# Design review: a nanobody against Entamoeba ribosomal protein L23A

The target is the putative 60S ribosomal protein L23A of Entamoeba invadens IP1, possibly a single domain of it. All structures and binding effects described here are computed, not measured.

Target sequence: MAGKKVTSTHFRCAPTKKQPKSPKYARCIKSNRIKLDEFAVIKFPLSTETALKMIEDHNTIVFLCDQRANKATIKRAVEKRYQTKVVKINTLVRLDGLKKAFVRLAPNVEAMEVATKIGLF

Starting nanobody: QVQLQESGGGLVQAGGSLRLSCAVSGISSPIAAGYWYRQAPGKQRELVAIIFKSGRTYYADSAKGRFTISRDNTKNTVYLQMDNLKPEDTAVYYCNALYRDEHYWGQGTQVTVSS

The two are predicted to dock like this:
């Protein structure tokens, strides 16, 4: 009976059912994940030709960030660390495993001034 | 190899003017950005001005209204015109160029403004 190759999964039911608490423990894990603070989230700003063009043309500062940081985390970290307002973030993951974040600032904030304040120049 | 050579520094009376030059050699395309920094004795180096490939400029607050950065891509040279000089402008002025994602520094030129 082909069912016997599937029936051996019944011994897994008890461990699987014990796992219902995992979603609630995952919420506790979420709390520990929040300890990824602004110093660990943002590595440093980039000063490449492309990054400078983004500052000049798009009011956008390019940062290297921790791969684990999402857009919301990066936004909060930048706003807190540099005392500025972020409108939009686009991200990509580089081949070396770091996350490049294109952080667009509010129109009333000049990215050039912020970049100077953070020491990019 | 890429090299930067500053010139045009020297001694000038307060209220006078100087024009600094930074000649960039060893490049096959225009620099992406040119920078002037200065460092007074006992102080940290500070940004003075930036000029981008587009021609857009940025000035530190201490330089606004008195200093003008410019560039000549045919001569691969970055300039800093300094007008209405004050004794507090006394410093070693350094050129920096961004070329192919690398920053290159000059050796610096002394500017001394006497009262």
């Amino acid at each position: 009976m082909a069912g016997k190759k599937v029936t051996s999964t019944h011994f897994r039911c008890a461990p699987t059912k014990k796992q219902p608490k995992s979603p609630k423990y995952a919420r506790c894990i979420k709390s520990n994940r929040i300890k990824l603070d602004e110093f660990a989230v943002i590595k440093f700003p980039l000063s490449t030709e492309t990054a400078l063009k983004m500052i000049e043309d798009h009011n956008t500062i390019v940062f290297l960030c921790d791969q684990r940081a999402n857009k919301a985390t990066i936004k909060r970290a930048v706003e807190k660390r540099y005392q500025t307002k972020v409108v939009k973030i686009n991200t990509l993951v580089r081949l070396d495993g770091l996350k490049k974040a294109f952080v667009r600032l509010a129109p009333n904030v000049e990215a050039m001034e912020v970049a100077t304040k953070i020491g990019l120049f | 190899q890429v090299q930067l050579q500053e010139s045009g520094g020297g001694l000038v009376q307060a209220g006078g003017s100087l024009r600094l030059s930074c000649a960039v050699s060893g490049i096959s395309s225009p620099i992406a950005a040119g920078y002037w920094y200065r460092q007074a004795p006992g102080k940290q180096r500070e940004l003075v001005a930036i000029i981008f490939k587009s021609g857009r400029t940025y000035y530190a607050d201490s330089a606004k209204g008195r200093f003008t950065i410019s560039r000549d891509n045919t001569k691969n040279t970055v300039y800093l015109q300094m007008d209405n000089l004050k004794p507090e402008d006394t410093a070693v002025y350094y050129c920096n160029a961004l070329y192919r994602d690398e920053h290159y520094w000059g050796q610096g030129t002394q500017v001394t403004v006497s009262s």

Numbering runs sequentially along each chain, without an antibody scheme.

The target site has two parts. Ser47 and Thr48 lead into a helix carrying Glu49, Leu52, Ile55, Glu56 and Asp57. Glu110 precedes a helix carrying Met112, Glu113, Thr116 and Lys117, followed by Leu120 and the terminal Phe121. The surface thus mixes hydrophobic and acidic side chains.

Initially, the binder's CDR1 (Ala32, Tyr35) meets target Glu49 and Phe121. Its CDR2 (Ile50, Phe52, Ser54, Arg56, Tyr58) spans both helices, and its CDR3 (Leu98, Asp101, His103) lies along target residues 47 to 52.

Every replacement is in the binder. Each candidate is compared with the parent, meaning the best design so far.

## Tyrosine 35 to alanine, aspartate 101 to histidine

The calculation strongly disfavors this candidate and cannot place it reliably. In the parent, Tyr35 rests against target Phe121, while Asp101 touches target Thr48 and hydrogen-bonds to the backbone of target Glu49. Alanine gives up the ring and histidine the carboxylate, so either could be responsible.

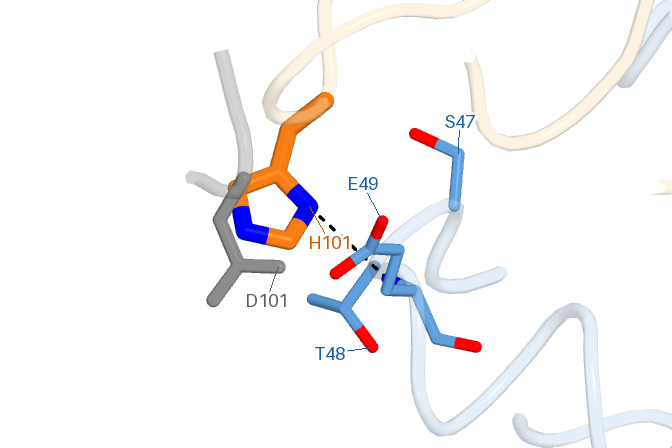
Aspartate 101 to histidine near target Ser47, Thr48 and Glu49, with the old side chain gray, the new orange and target residues blue. Dashes in these pictures mark polar contacts in a single prediction; the description keeps to bonds found in a majority of the models.

## Phenylalanine 52 to glycine, tyrosine 58 to arginine, histidine 103 to tyrosine

Predicted binding is far weaker, with no dependable pose. The parent's Phe52 covers target Leu52, Glu56 and Met112, Tyr58 lies against target Met112 and Thr116, and His103 hydrogen-bonds to target Ser47. Removing both CDR2 rings may leave too little hydrophobic contact, though no replacement is isolated.

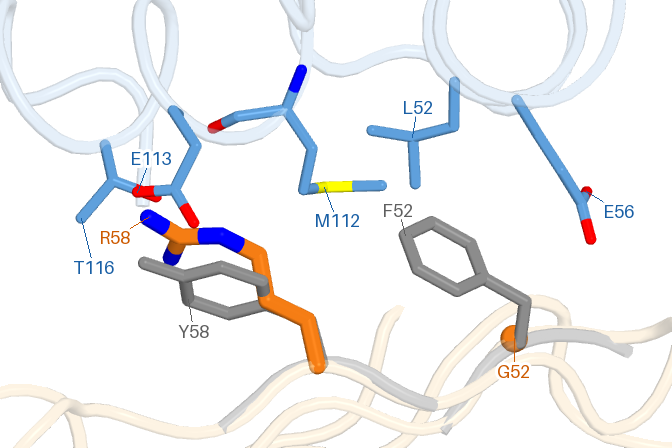
Tyrosine 58 to arginine and phenylalanine 52 to glycine, overlaid on the parent's pose near target Leu52, Glu56 and Met112.

## Alanine 32 to serine, aspartate 101 to tyrosine

This pair is predicted to destabilize the complex severely, and its placement is uncertain. Both original residues contact target Glu49. Serine adds only a hydroxyl, whereas tyrosine puts a large ring where a short carboxylate meets the target backbone, making it the likelier but unproven cause.

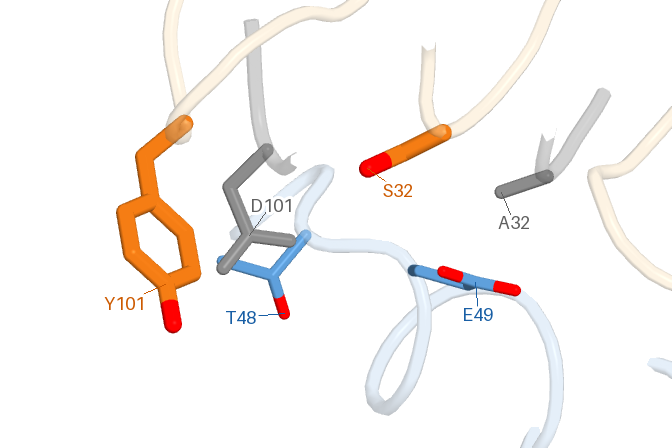
Aspartate 101 to tyrosine and alanine 32 to serine beside target Thr48 and Glu49.

## Leucine 98 to arginine, aspartate 101 to histidine

The modelled interaction gets much weaker, and no reliable arrangement emerges. Positive charge might seem suited to an acidic site, but the parent's Leu98 touches hydrophobic target Leu52. Asp101 is also removed, so the effects cannot be separated.

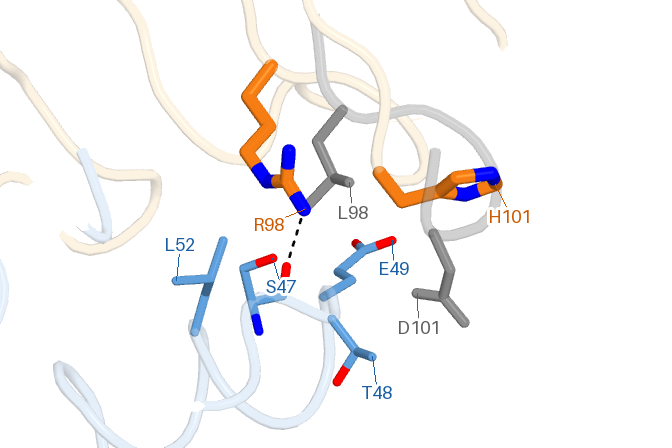
Leucine 98 to arginine and aspartate 101 to histidine near target Thr48, Glu49 and Leu52.

## Isoleucine 50 to tryptophan, serine 54 to asparagine, leucine 98 to lysine

These replacements are predicted to diminish binding greatly, leaving the pose unresolved. Tryptophan may crowd target Phe121, which Ile50 touches, and lysine brings charge toward target Leu52. Asparagine may also disturb the hydrogen bond from Ser54 to target Glu56. The starting design remains the parent.

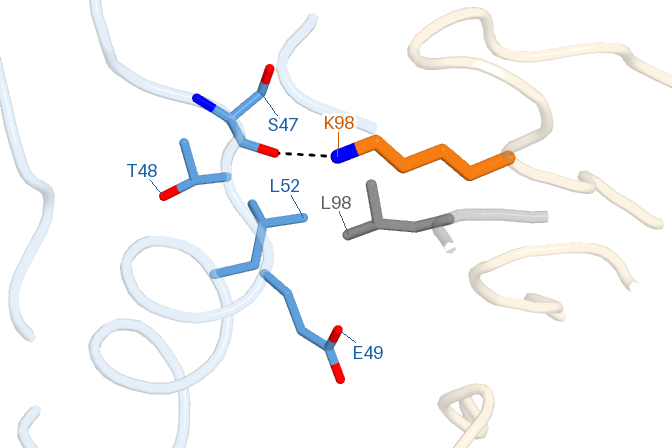
Leucine 98 to lysine near target Ser47, Glu49 and Leu52.

## Tyrosine 35 to leucine, phenylalanine 52 to leucine, tyrosine 58 to threonine

Predicted binding is about the same, and the parent stays. Leu35 still meets target Phe121, and binder Leu52 keeps target Glu56 and Met112 while losing target Leu52. Thr58 retains target Met112 and Thr116 but not the hydrogen bond to target Glu113. New contacts from binder Tyr37 and Ile50 may compensate. None of the three rings appears essential.

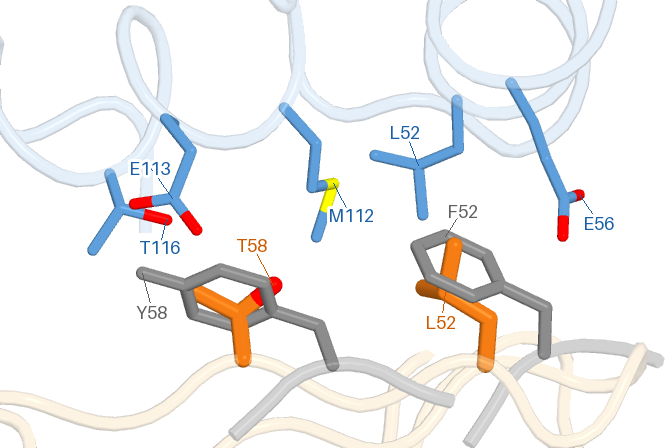
Phenylalanine 52 to leucine and tyrosine 58 to threonine near target Glu56, Met112 and Thr116.

## Tyrosine 35 to phenylalanine, phenylalanine 52 to leucine, arginine 56 to asparagine

The calculation favors this candidate, which becomes the parent. Phe35 keeps its contact with target Phe121, while binder Leu52 now touches only target Glu56. Asn56 hydrogen-bonds to that glutamate but gives up arginine's salt bridge to target Glu110. Framework Leu47 gains contact with target Thr116. With so much contact lost, the interface does not readily explain the gain.

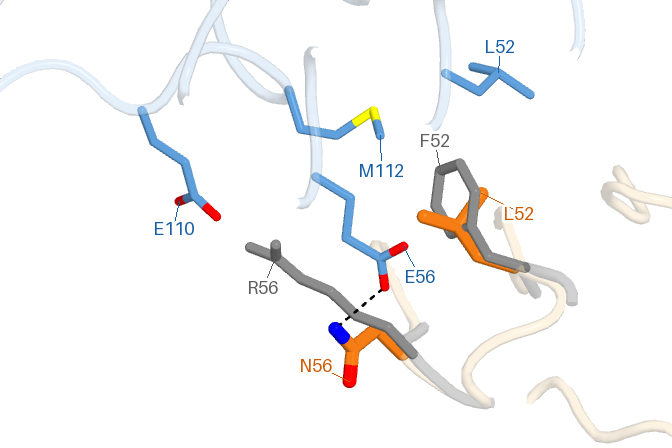
Phenylalanine 52 to leucine and arginine 56 to asparagine near target Glu56, Glu110 and Met112.

## Phenylalanine 35 to threonine, tyrosine 58 to arginine, leucine 98 to asparagine

Here predicted binding is much weaker. Arg58 keeps target Met112 and adds a salt bridge to target Glu110. However, Thr35 only grazes target Phe121, and Asn98 trades contact with target Leu52 for a hydrogen bond to the target Ser47 backbone. Binder Tyr37 also loses target Phe121, and Asp101 its bond to the target Glu49 backbone. The new polar contacts apparently cannot offset these losses.

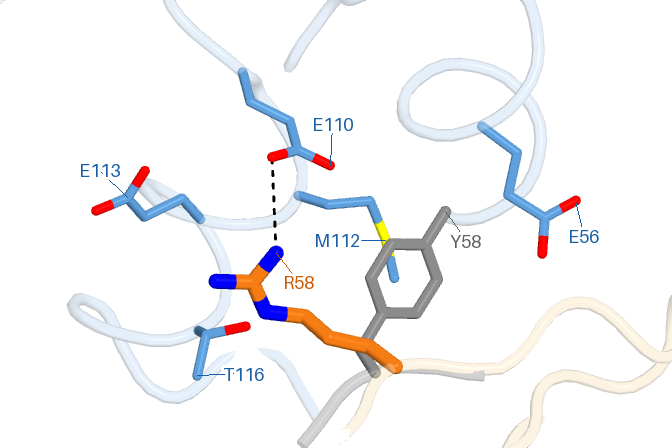
Tyrosine 58 to arginine near target Glu110, Met112 and Glu113.

## Lysine 53 to arginine, serine 54 to arginine

The modelled interaction gets weaker, so neither replacement is kept. Where serine hydrogen-bonds to target Glu56, Arg54 does so through its backbone and adds a salt bridge to target Asp57. Arg53, like the lysine before it, makes little contact. These seemingly suitable contacts do not explain the decline.

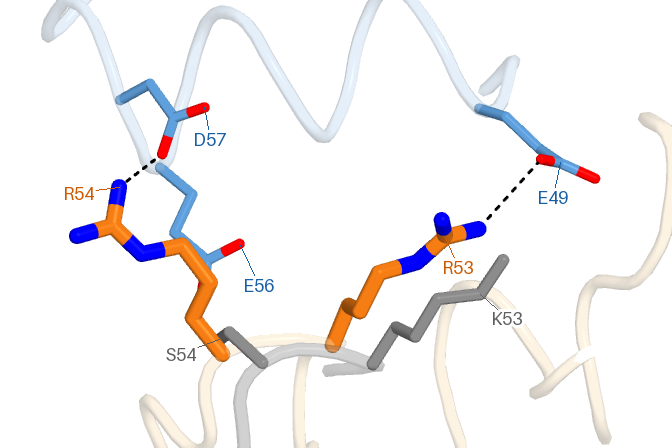
Serine 54 to arginine and lysine 53 to arginine near target Glu49, Glu56 and Asp57.

## Isoleucine 50 to proline, histidine 103 to arginine

This combination is predicted to boost binding and is carried forward. Pro50 keeps the contact with target Phe121. Arg103 gives up histidine's hydrogen bonds to target Ser47 and only brushes target Leu120 and Phe121. Binder Tyr37 gains a hydrogen bond to the target Phe121 backbone, binder Leu52 reaches target Met112, and the Ser54 backbone bonds to target Glu56 as Asn56 loses its bond there. Compact proline may let its neighbors settle closer, though its effect is not isolated.

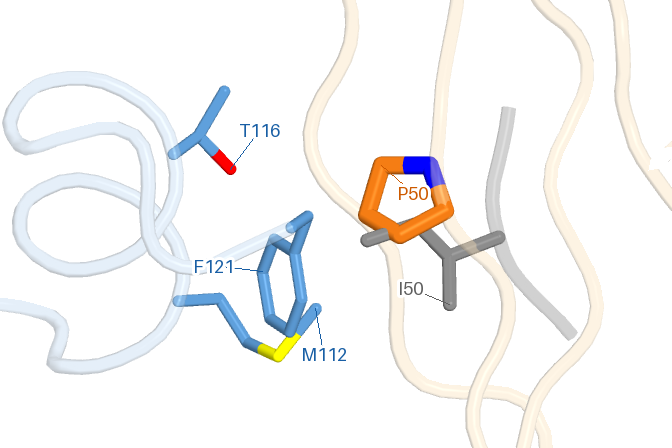
Isoleucine 50 to proline near target Met112, Thr116 and Phe121.

## Alanine 32 to asparagine, asparagine 56 to histidine

The pair is strongly disfavored by the calculation. Asn32 adds a hydrogen bond to target Glu49, and His56 adds one to target Glu56 while losing target Met112. Meanwhile, the binder backbone at Arg100 and Asp101 stops bonding to target Glu49, and Tyr58 loses its bond to target Glu113. Asn32 may be drawing the glutamate away from CDR3.

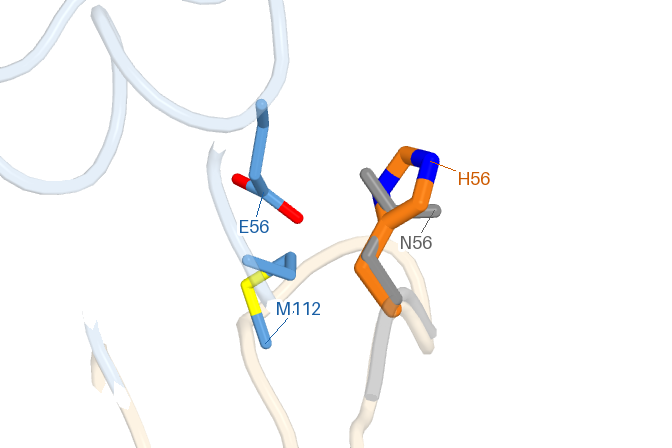
Asparagine 56 to histidine beside target Glu56 and Met112.

## Alanine 33 to aspartate, leucine 52 to asparagine, aspartate 101 to histidine

Predicted binding is far weaker, and the calculation settles on no trustworthy pose. Aspartate puts charge where Ala33 skims target Leu52. Asparagine makes polar a side chain lying against target Glu56, Met112 and Phe121. Histidine again displaces Asp101 from beside target Glu49. Any of these could contribute.

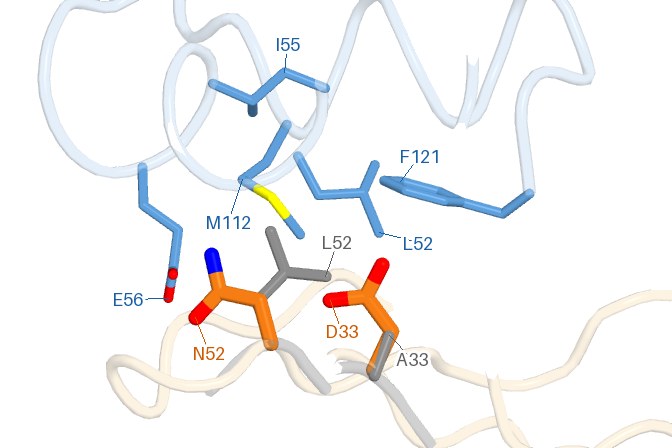
Leucine 52 to asparagine and alanine 33 to aspartate, overlaid on the parent's pose near target Leu52, Met112 and Phe121.

## Proline 50 to isoleucine, leucine 52 to phenylalanine, arginine 103 to histidine

Restoring these starting residues is predicted to destabilize the complex. His103 recovers its bonds to target Ser47, and Phe52 reaches target Leu52 but loses target Phe121. Ile50 still touches that phenylalanine, yet Tyr37 no longer bonds to its backbone, and the Ser54 backbone releases target Glu56. The target Ser47 bonds appear worth less than the parent's arrangement.

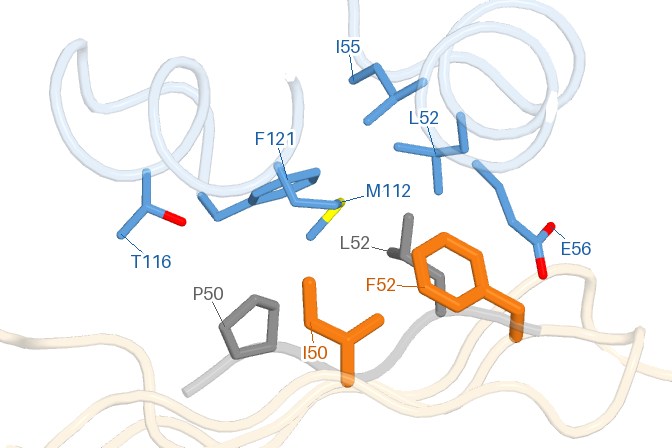
Leucine 52 to phenylalanine and proline 50 to isoleucine near target Leu52, Met112 and Phe121.

## Serine 54 to aspartate, leucine 98 to tryptophan, aspartate 101 to glutamate

This candidate is predicted to diminish binding. Trp98 extends beyond target Leu52 to target Ser47 and Phe121, but Asp54 places negative charge beside target Glu56 and Asp57. The longer Glu101 keeps target Thr48 while losing the hydrogen bonds to target Glu49, as does Arg100. Repulsion and lost bonds plausibly outweigh the added contact.

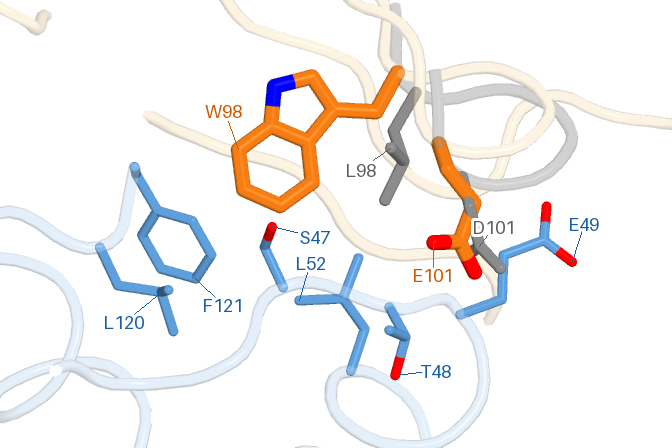
Leucine 98 to tryptophan and aspartate 101 to glutamate near target Glu49, Leu52 and Phe121.

## Serine 54 to arginine, threonine 57 to alanine

Predicted binding is stronger, making this the new parent. Arg54 forms a salt bridge with target Asp57 and hydrogen-bonds to the target Glu56 backbone. Ala57, like threonine, hardly reaches target Met112. Pro50 gains that methionine and binder Leu52 gains target Ile55, although Tyr58 loses its bond to target Glu113. The earlier Arg54 candidate has the same salt bridge yet is disfavored, so any benefit seems to depend on the accompanying residues.

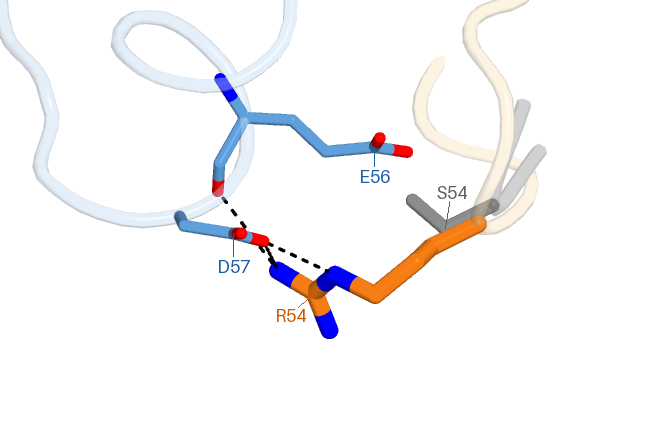
Serine 54 to arginine beside target Glu56 and Asp57.

## Tyrosine 58 to glycine, tyrosine 99 to lysine

The modelled interaction is essentially unchanged, and the parent is retained. Gly58 keeps only a trace of tyrosine's contact with target Met112 and Thr116, while position 99 stays marginal to target Glu49. Pro50 now reaches target Thr116, perhaps compensating, although Leu98 loses target Leu52. The ring at 58 again looks dispensable.

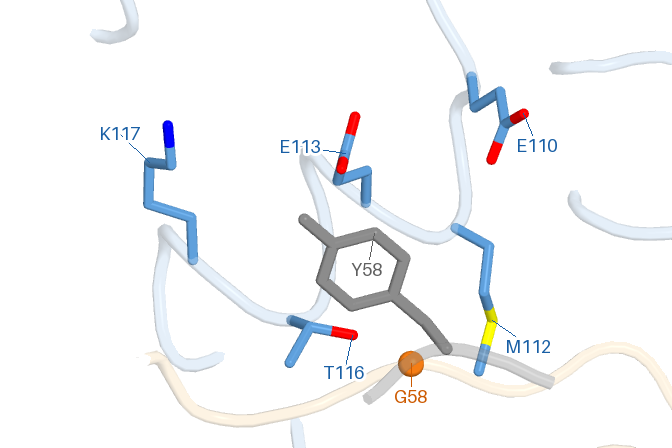
Tyrosine 58 to glycine near target Met112, Glu113 and Thr116.

## Proline 50 to tyrosine, arginine 100 to asparagine

The calculation disfavors this pair. Tyr50 keeps target Met112 and Phe121 and adds hydrogen bonds to target Thr116 and the Met112 backbone. Asn100 preserves the backbone bond to target Glu49. However, binder Leu47 and Leu52 both lose target Phe121, and the latter also loses target Ile55. The large ring may push its neighbors away.

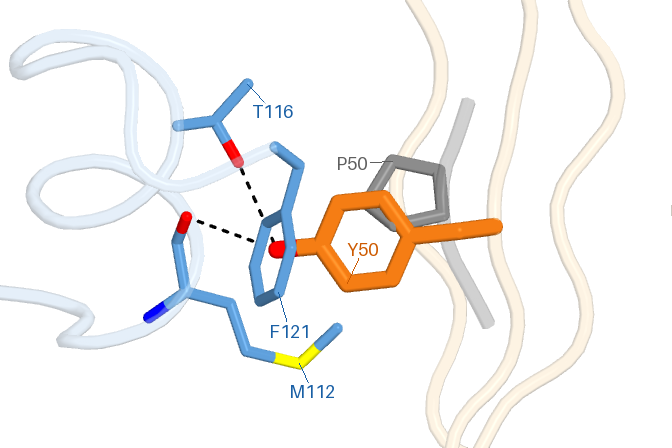
Proline 50 to tyrosine near target Met112, Thr116 and Phe121.

## Proline 50 to tyrosine, tyrosine 99 to isoleucine

Predicted binding is again weaker. Ile99 loses tyrosine's faint contact with target Glu49. Tyr50 makes the same bonds as before, and the same binder leucines lose the same contacts. This repetition with a different accompanying replacement points to Tyr50 as the likely cause.

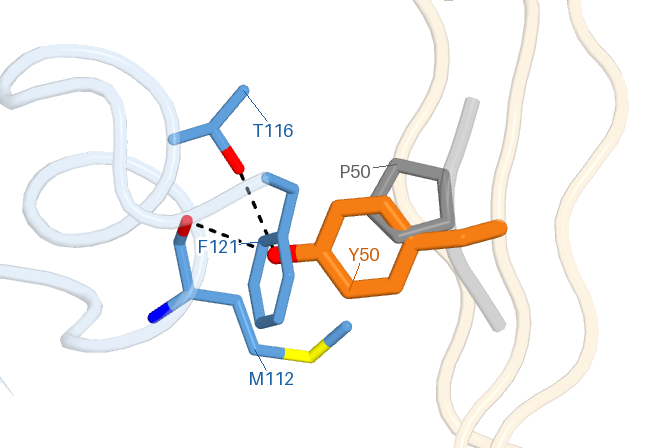
Proline 50 to tyrosine, shown with target Met112, Thr116 and Phe121.

## The resulting design

The best design is the candidate that introduces Arg54 with Ala57. It also inherits Phe35, Pro50, Leu52, Asn56 and Arg103. Its predicted binding is far stronger than that of the start, and its interface is modelled with confidence.

Final sequence: QVQLQESGGGLVQAGGSLRLSCAVSGISSPIAAGFWYRQAPGKQRELVAPILKRGNAYYADSAKGRFTISRDNTKNTVYLQMDNLKPEDTAVYYCNALYRDERYWGQGTQVTVSS

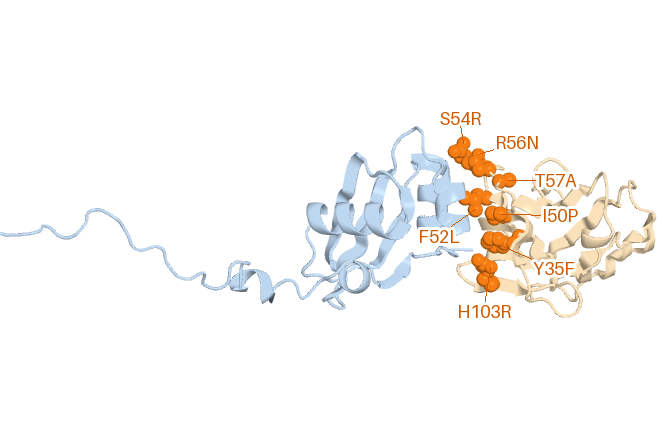
The final complex, with the target pale blue, the binder pale orange and side chains that differ from the start as orange spheres.

## What this target wants from a binder

The predictions favor close hydrophobic contact with target Leu52, Ile55, Met112 and Phe121. The binder supplies it through Phe35, Leu47, Pro50, Leu52 and Leu98, with Tyr37 bonding to the target Phe121 backbone. Position 50 appears to suit a compact residue, and positions 35, 52 and 98 nonpolar ones.

At the acidic patches, the predictions favor backbone hydrogen bonds. Binder residues 53 to 56 gather around target Glu56, with Asn56 adding a side-chain bond and Arg54 reaching target Asp57. The backbone of binder residues 100 and 101 holds target Glu49. Ala32 and Asp101 are worth keeping there: despite aspartate's like charge, every candidate replacing it is disfavored, though always alongside other replacements. Position 58 is more forgiving.

The predictions argue against large rings at binder position 50, polar or charged residues at 35, 52 and 98, and an acid at 54. They also disfavor gaining a hydrogen bond or salt bridge at the expense of the hydrophobic contacts or the backbone bonds to target Glu49. Because all replacements come in groups, these preferences for individual positions remain inferences.